# A nanobody against a CpXC domain-containing protein

The target is a CpXC domain-containing protein from unclassified Elusimicrobiota, possibly a single domain of it.

Target sequence: MSFTNYDQVKCPCGHIFEVELYSSINVQQDPELREKILAGELNVVVCPECSMPFYAERFILYLDPSAELIAFVYPALFVSDRPCWEKKMFEDFENAQKELPDFFFKEQKFSYTPVIFFGLDNLVEVLITGEEKTGKKVLSEK

Starting nanobody, numbered sequentially rather than by an antibody scheme: DVQLQESGGGLVQAGGSLRLSCAASGSVSKFFTMGWWRQAPGKEREFVARINNDGRTILADSVKGRFTISIDSAENTLALQMNRLKPEDTAVYYCFAFIVERYWGQGTQVTVSS

All structures and effects here are computed, not measured, with each outcome coming from a comparison of predicted interfaces.

## CDR1 and the target's strands

Problem: Step 1 is S29P in the binder's CDR1, where the serine has no steady contact with the target. What does proline do here?

Solution: Predicted affinity falls sharply, and the starting design remains the current lead. The variant cannot be placed on the target with confidence. Proline restricts the backbone and may disturb the loop in this sequence context.

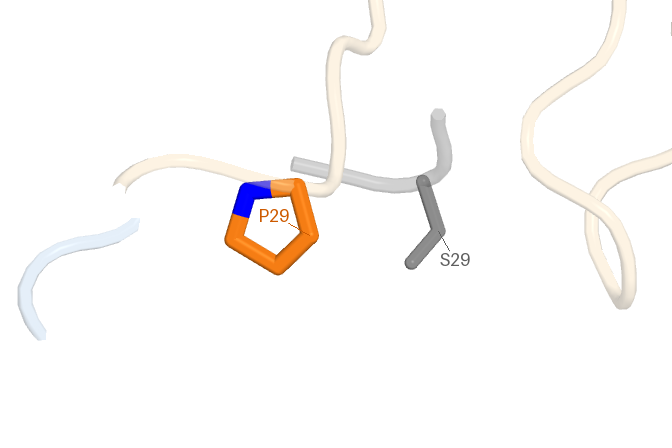
S29P is laid onto the earlier pose, with the old side chain gray and the new one orange; target residues, blue in close-ups, are too distant to be drawn. Only one of the repeated predictions is pictured each time, with dashes for its possible hydrogen bonds; the text goes by what most predictions agree on, which may be fewer bonds.

Problem: The binder's F32 rests against the target's strand residues V44, P53, F54 and Y55. How does step 2, F32Y, fare?

Solution: It outperforms the starting design in silico and becomes the current lead. Y32 touches the same residues, so the contacts do not explain the gain. Tyrosine keeps a ring suited to this hydrophobic patch, and its hydroxyl may be comfortable at the edge.

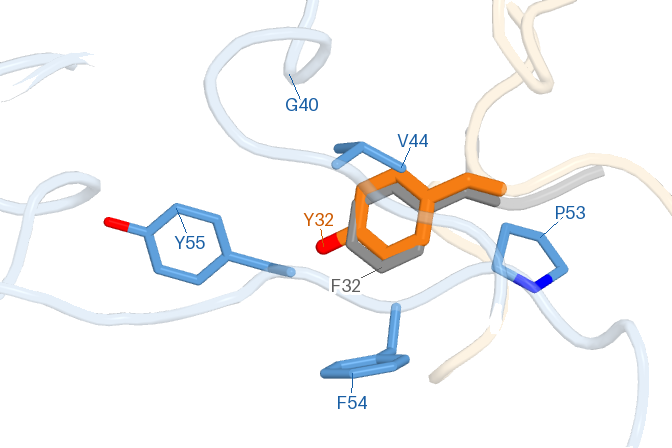
F32Y is shown with target residues G40, V44, P53, F54 and Y55.

Problem: Step 3 makes S29V, again replacing the binder serine that lacks a steady partner. How does valine compare?

Solution: Predicted affinity decreases, so S29 stays. V29 finds no lasting contact either, which suggests an indirect effect, perhaps on the shape of CDR1.

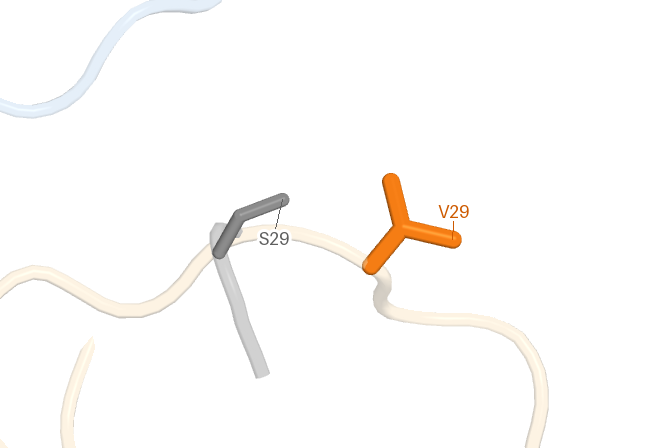
S29V is shown with the old binder laid onto the new pose and no target residue near enough to draw.

Problem: The binder's T33, also in CDR1, hydrogen-bonds to the backbone of target A39. What follows from T33V in step 4?

Solution: The variant underperforms badly in silico and is dropped. V33 only grazes target A39, G40 and E41, the pose shifts, and binder I58 leaves target I128. Valine has threonine's shape without its hydroxyl, so the missing hydrogen bond is the likely cause.

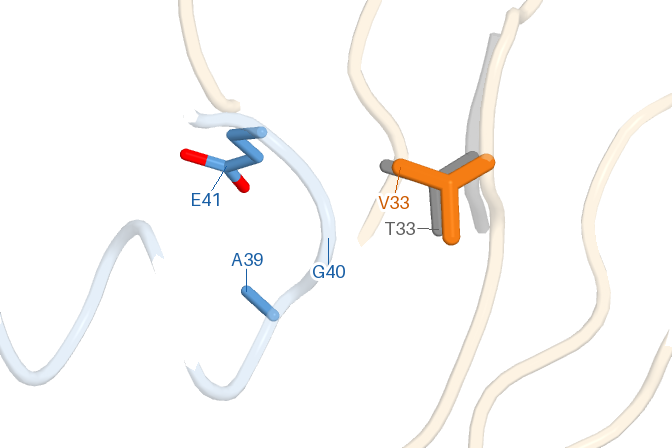
T33V is shown with target residues A39, G40 and E41.

Problem: Step 5, Y32W, enlarges the binder ring that lies on target V44, P53, F54 and Y55. What is the effect?

Solution: Predicted affinity falls steeply, and Y32 is kept. W32 covers the same patch and hydrogen-bonds to the backbone of target G40, but binder N53 loses its hydrogen bond to the backbone of target P53. The larger ring may gain its bond at a neighbor's expense, a poor trade in this design.

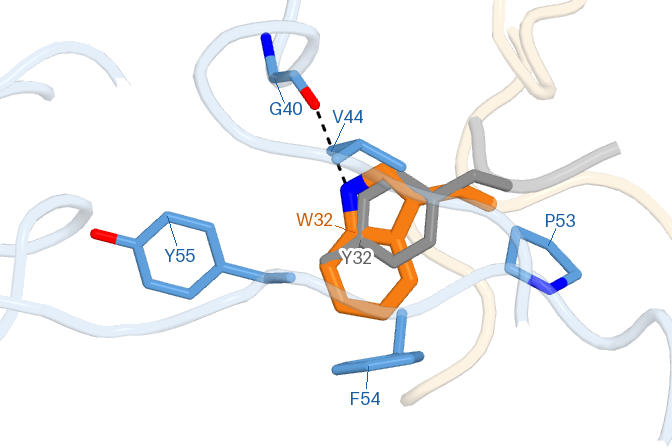
Y32W is shown with target residues G40, V44, P53, F54 and Y55.

## CDR3, CDR2 and the target's E41 region

Problem: In CDR3, the binder's F98 lies against target E41 and V44. What happens when step 6 introduces F98K?

Solution: There is a large decrease in predicted affinity, and the current lead stands. No reliable pose emerges. Lysine could in principle pair with the glutamate, but it probably cannot replace the ring's broad nonpolar surface.

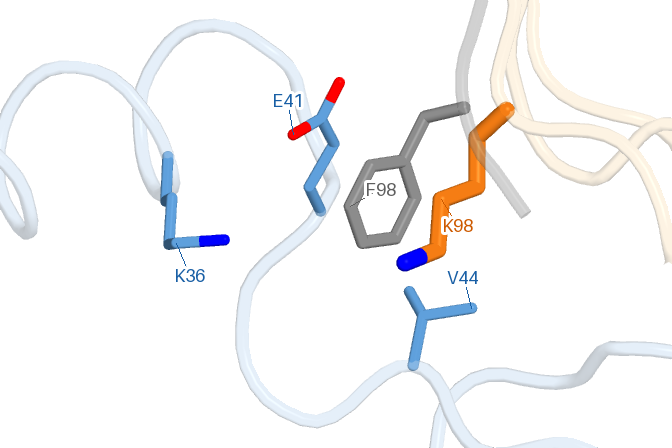
F98K is shown with target residues K36, E41 and V44.

Problem: Step 7 tries F98H, putting a different ring where the binder's phenylalanine meets target E41 and V44. How does it do?

Solution: It underperforms in silico and is not carried forward. H98 reaches both target residues, but being smaller and more polar, it probably packs less well against the valine.

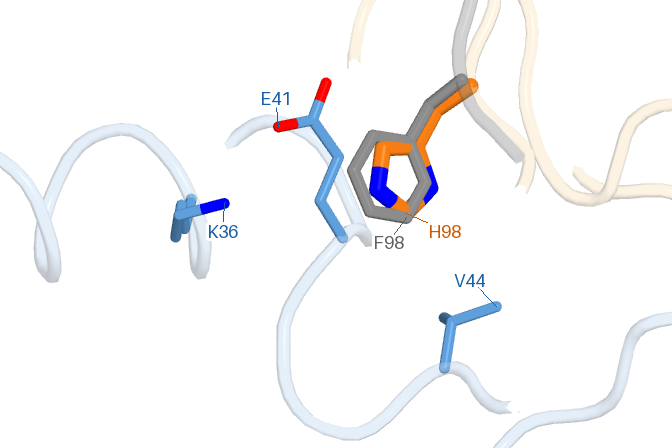
F98H is shown with target residues K36, E41 and V44.

Problem: The binder's I99, next along CDR3, only brushes target V44 and V46 in the current lead. What does I99N do in step 8?

Solution: Predicted affinity rises, and the current lead now carries F32Y and I99N. N99 lightly touches target V44 and P53. Binder R45 loses its salt bridge to target E35, while binder I58 and V100 leave target I128 and V46, respectively. These contacts do not account for the gain, though a polar side chain may suit such a loosely packed position.

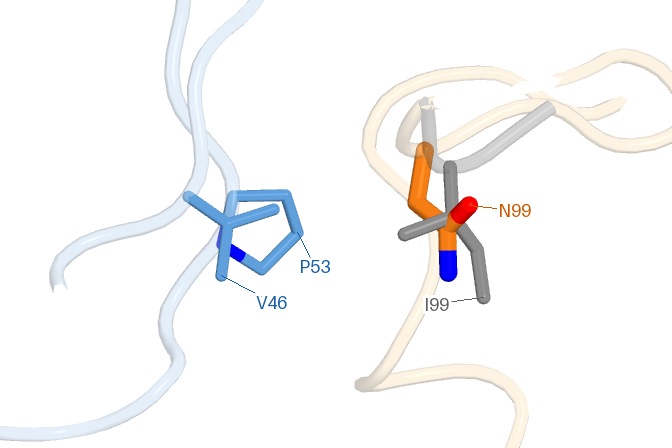
I99N is shown with target residues V46 and P53.

Problem: In CDR2, binder R50 hydrogen-bonds to the backbone of target L38, lies against A39 and G40, and forms a salt bridge with D121. What comes of reversing its charge with R50D in step 9?

Solution: Predicted affinity falls a long way, so R50 stays. D50 holds no steady contact, and the binder adopts a different pose. Aspartate lacks arginine's reach and hydrogen-bond donors, and would be expected to repel target D121.

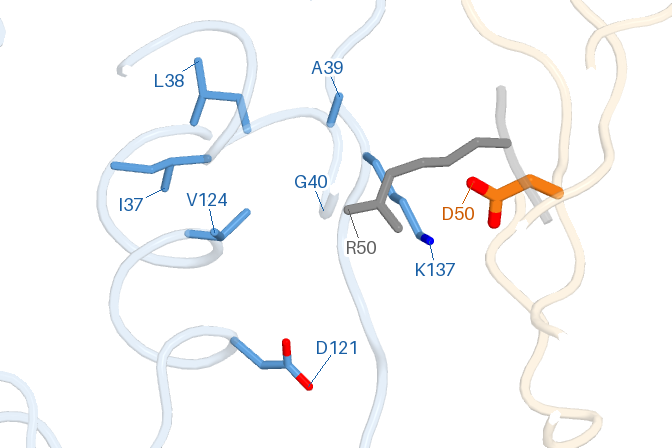
R50D is shown with nearby target residues including L38, A39, G40 and D121.

Problem: Step 10 is V100D in CDR3, where the binder's valine now makes only glancing contact with target V46. How does an acidic residue fare?

Solution: This variant outperforms the current lead in silico and replaces it, adding V100D to F32Y and I99N. D100 settles against target V46. Binder R45 regains its salt bridge to target E35, binder N99 packs against target P53, and binder R102 against target E41. Aspartate is no natural partner for valine, so the benefit may come from how CDR3 sits as a whole.

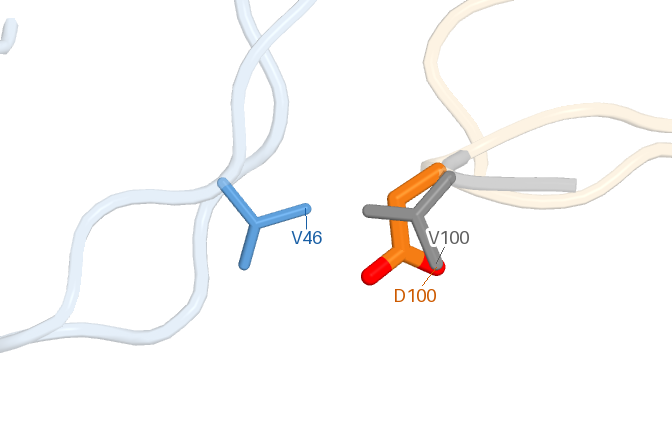
V100D is shown with target residue V46.

## The aromatic contacts and CDR2

Problem: Binder Y32 still rests on target V44, P53, F54 and Y55. What does Y32W do in step 11, with N99 and D100 in place?

Solution: Predicted affinity is about unchanged, and the current lead keeps Y32. As before, W32 covers the patch and bonds to the backbone of target G40, while binder N53 loses its bond to target P53. The same trade was costly in step 5, so its price seems to depend on the rest of the binder.

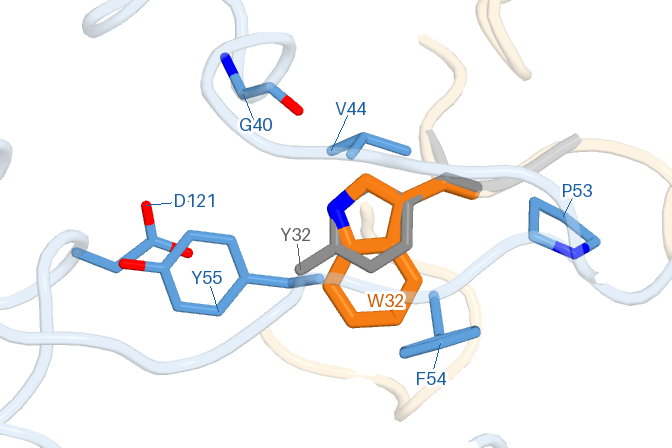
Y32W is shown with target residues G40, V44, P53, F54, Y55 and D121.

Problem: Step 12 applies F98K to the altered CDR3, where binder F98 still contacts target E41 and V44. What is the result?

Solution: Predicted affinity decreases, and the mutation is set aside. This time there is a pose, with K98 lying along both residues. Binder T33 and W37 gain contact with target A39, and binder F47 with target L38. However, binder N99 leaves target P53, and binder R102 loses its salt bridge to target E35. A flexible chain seems to seat CDR3 less well than the ring does.

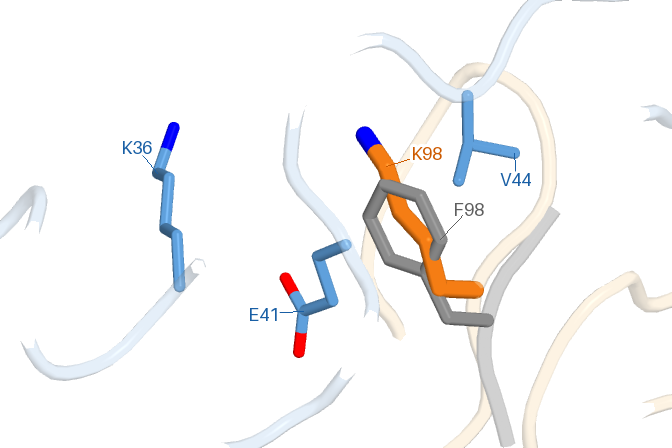
F98K is shown with target residues K36, E41 and V44.

Problem: Step 13, R50I, puts a hydrophobic residue in place of the binder arginine that engages target L38, A39, G40 and D121. How does it compare?

Solution: It underperforms by a wide margin in silico, leaving the current lead in place. No trustworthy pose is found. Isoleucine carries no negative charge, so the losses with both substitutions probably reflect the absence of arginine's reach, hydrogen bond and salt bridge.

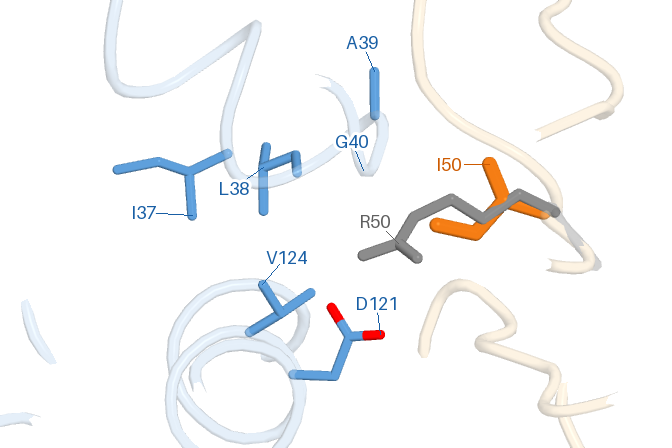
R50I is laid onto the earlier pose, with nearby target residues including L38, A39, G40 and D121.

Problem: The binder's L59 in CDR2 just skims target I128. What does L59D change in step 14?

Solution: Predicted affinity holds about level, and L59 is retained. D59 skims the same residue, and binder I58 gains contact with target D121. Position 59 is probably too peripheral for its chemistry to matter much.

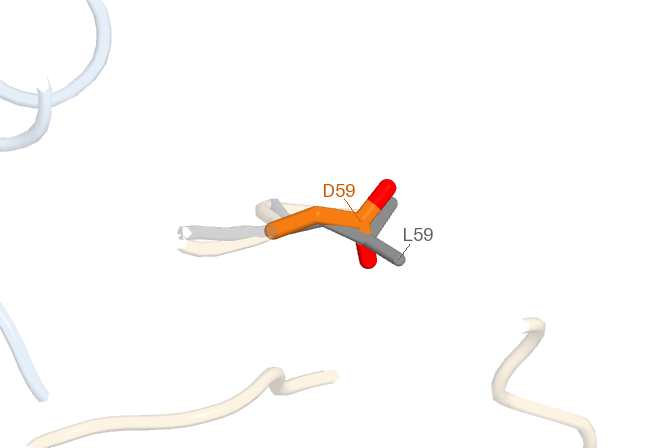
L59D is shown with no target residue near enough to draw.

## CDR1 and CDR3 around target P53

Problem: In the current lead, binder S29 faintly touches target P53. How does S29P fare here, in step 15?

Solution: The variant performs about as well as the current lead in silico and is not adopted. P29 has no steady contact, but binder K30 now packs against target P53 and hydrogen-bonds to the backbone of target C50. Binder N99 gains target V46, while binder R102 loses its salt bridge to target E35. The contrast with step 1 suggests that the intervening mutations help the interface accommodate proline.

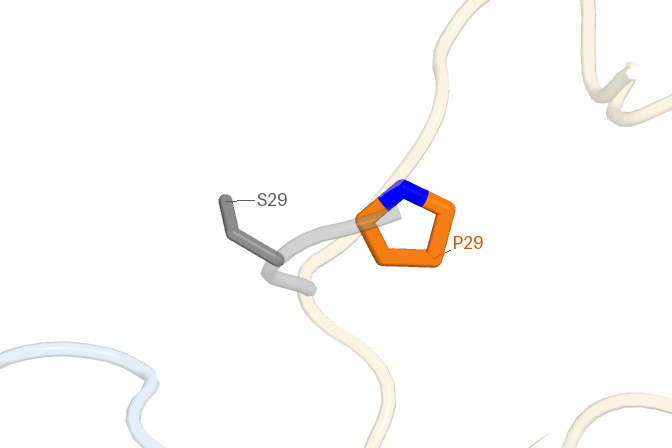
S29P is shown with the old binder laid onto the new pose and no target residue near enough to draw.

Problem: Step 16 makes F98P, removing the binder ring that rests on target E41 and V44. What follows?

Solution: Predicted affinity falls, so F98 stays. P98 touches E41 but not V44. Binder W37 and R45 lose target E35, and binder N99 loses target P53. Binder T33 and I58 gain target G40 and D121, respectively, while binder D61 comes near the like-charged target E132. Proline is probably too short and constrained to stand in for phenylalanine.

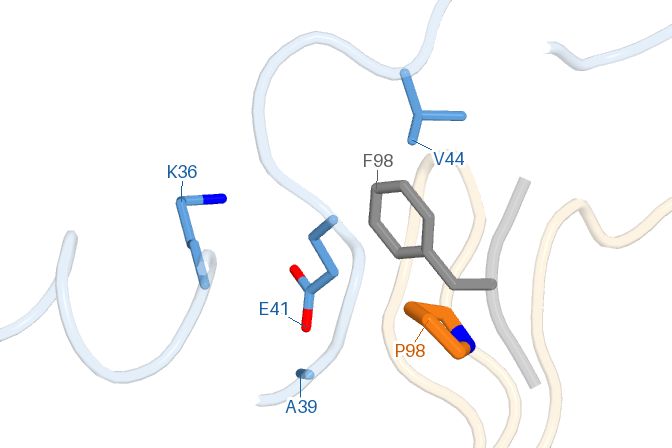
F98P is shown with target residues K36, A39, E41 and V44.

Problem: Binder N99 sits against target P53. What does step 17, N99T, do?

Solution: Predicted affinity hardly moves, and N99 is kept. T99 only brushes target V44, V46 and P53. Either small polar residue seems acceptable here.

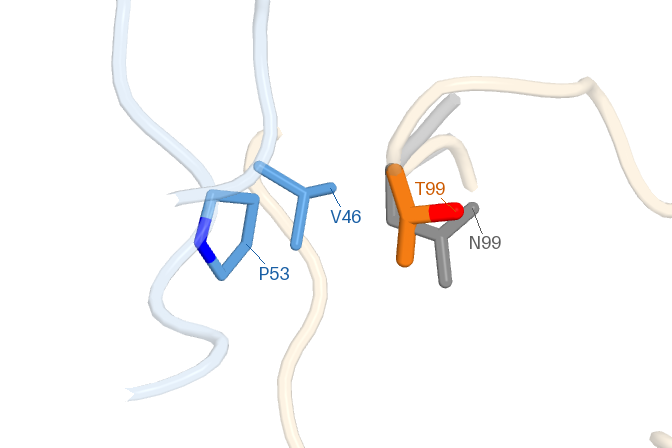
N99T is shown with target residues V46 and P53.

## The whole interface

The best design overall carries F32Y, I99N and V100D. It far outperforms the starting nanobody in silico, and its interface is predicted with confidence.

Final sequence: DVQLQESGGGLVQAGGSLRLSCAASGSVSKFYTMGWWRQAPGKEREFVARINNDGRTILADSVKGRFTISIDSAENTLALQMNRLKPEDTAVYYCFAFNDERYWGQGTQVTVSS

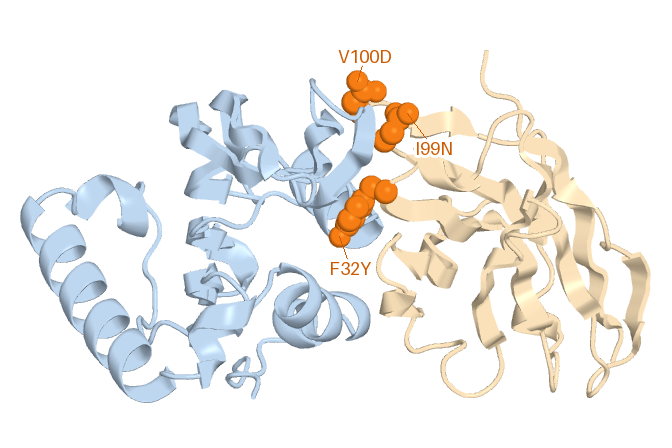
The final complex is shown with the target pale blue, the binder pale orange and the side chains that differ from the start as orange spheres.

## What this target wants from a binder

The predictions favor aromatic rings against the target's strands. Tyrosine does best at binder position 32, on target V44, P53, F54 and Y55. At binder position 98, against target E41 and V44, phenylalanine beats lysine, histidine and proline.

They also favor arginine at binder position 50, reaching the backbone of target L38 and the charge of D121, and threonine over valine at binder position 33. Other basic residues meet the target's acidic surface in the final model: binder R45 pairs with target E35, binder R102 with target E35 and E41, and binder R56 and K64 with target E125. These were not mutated, so their individual contributions are untested.

In CDR3, the predictions prefer asparagine or threonine at binder position 99 and aspartate at 100, while position 59 in CDR2 accepts leucine or aspartate. They argue against replacing binder R50 or F98, or removing the hydroxyl of T33. Valine at binder position 29 lowers predicted affinity, and proline there or tryptophan at 32 is neutral at best and very costly in some backgrounds.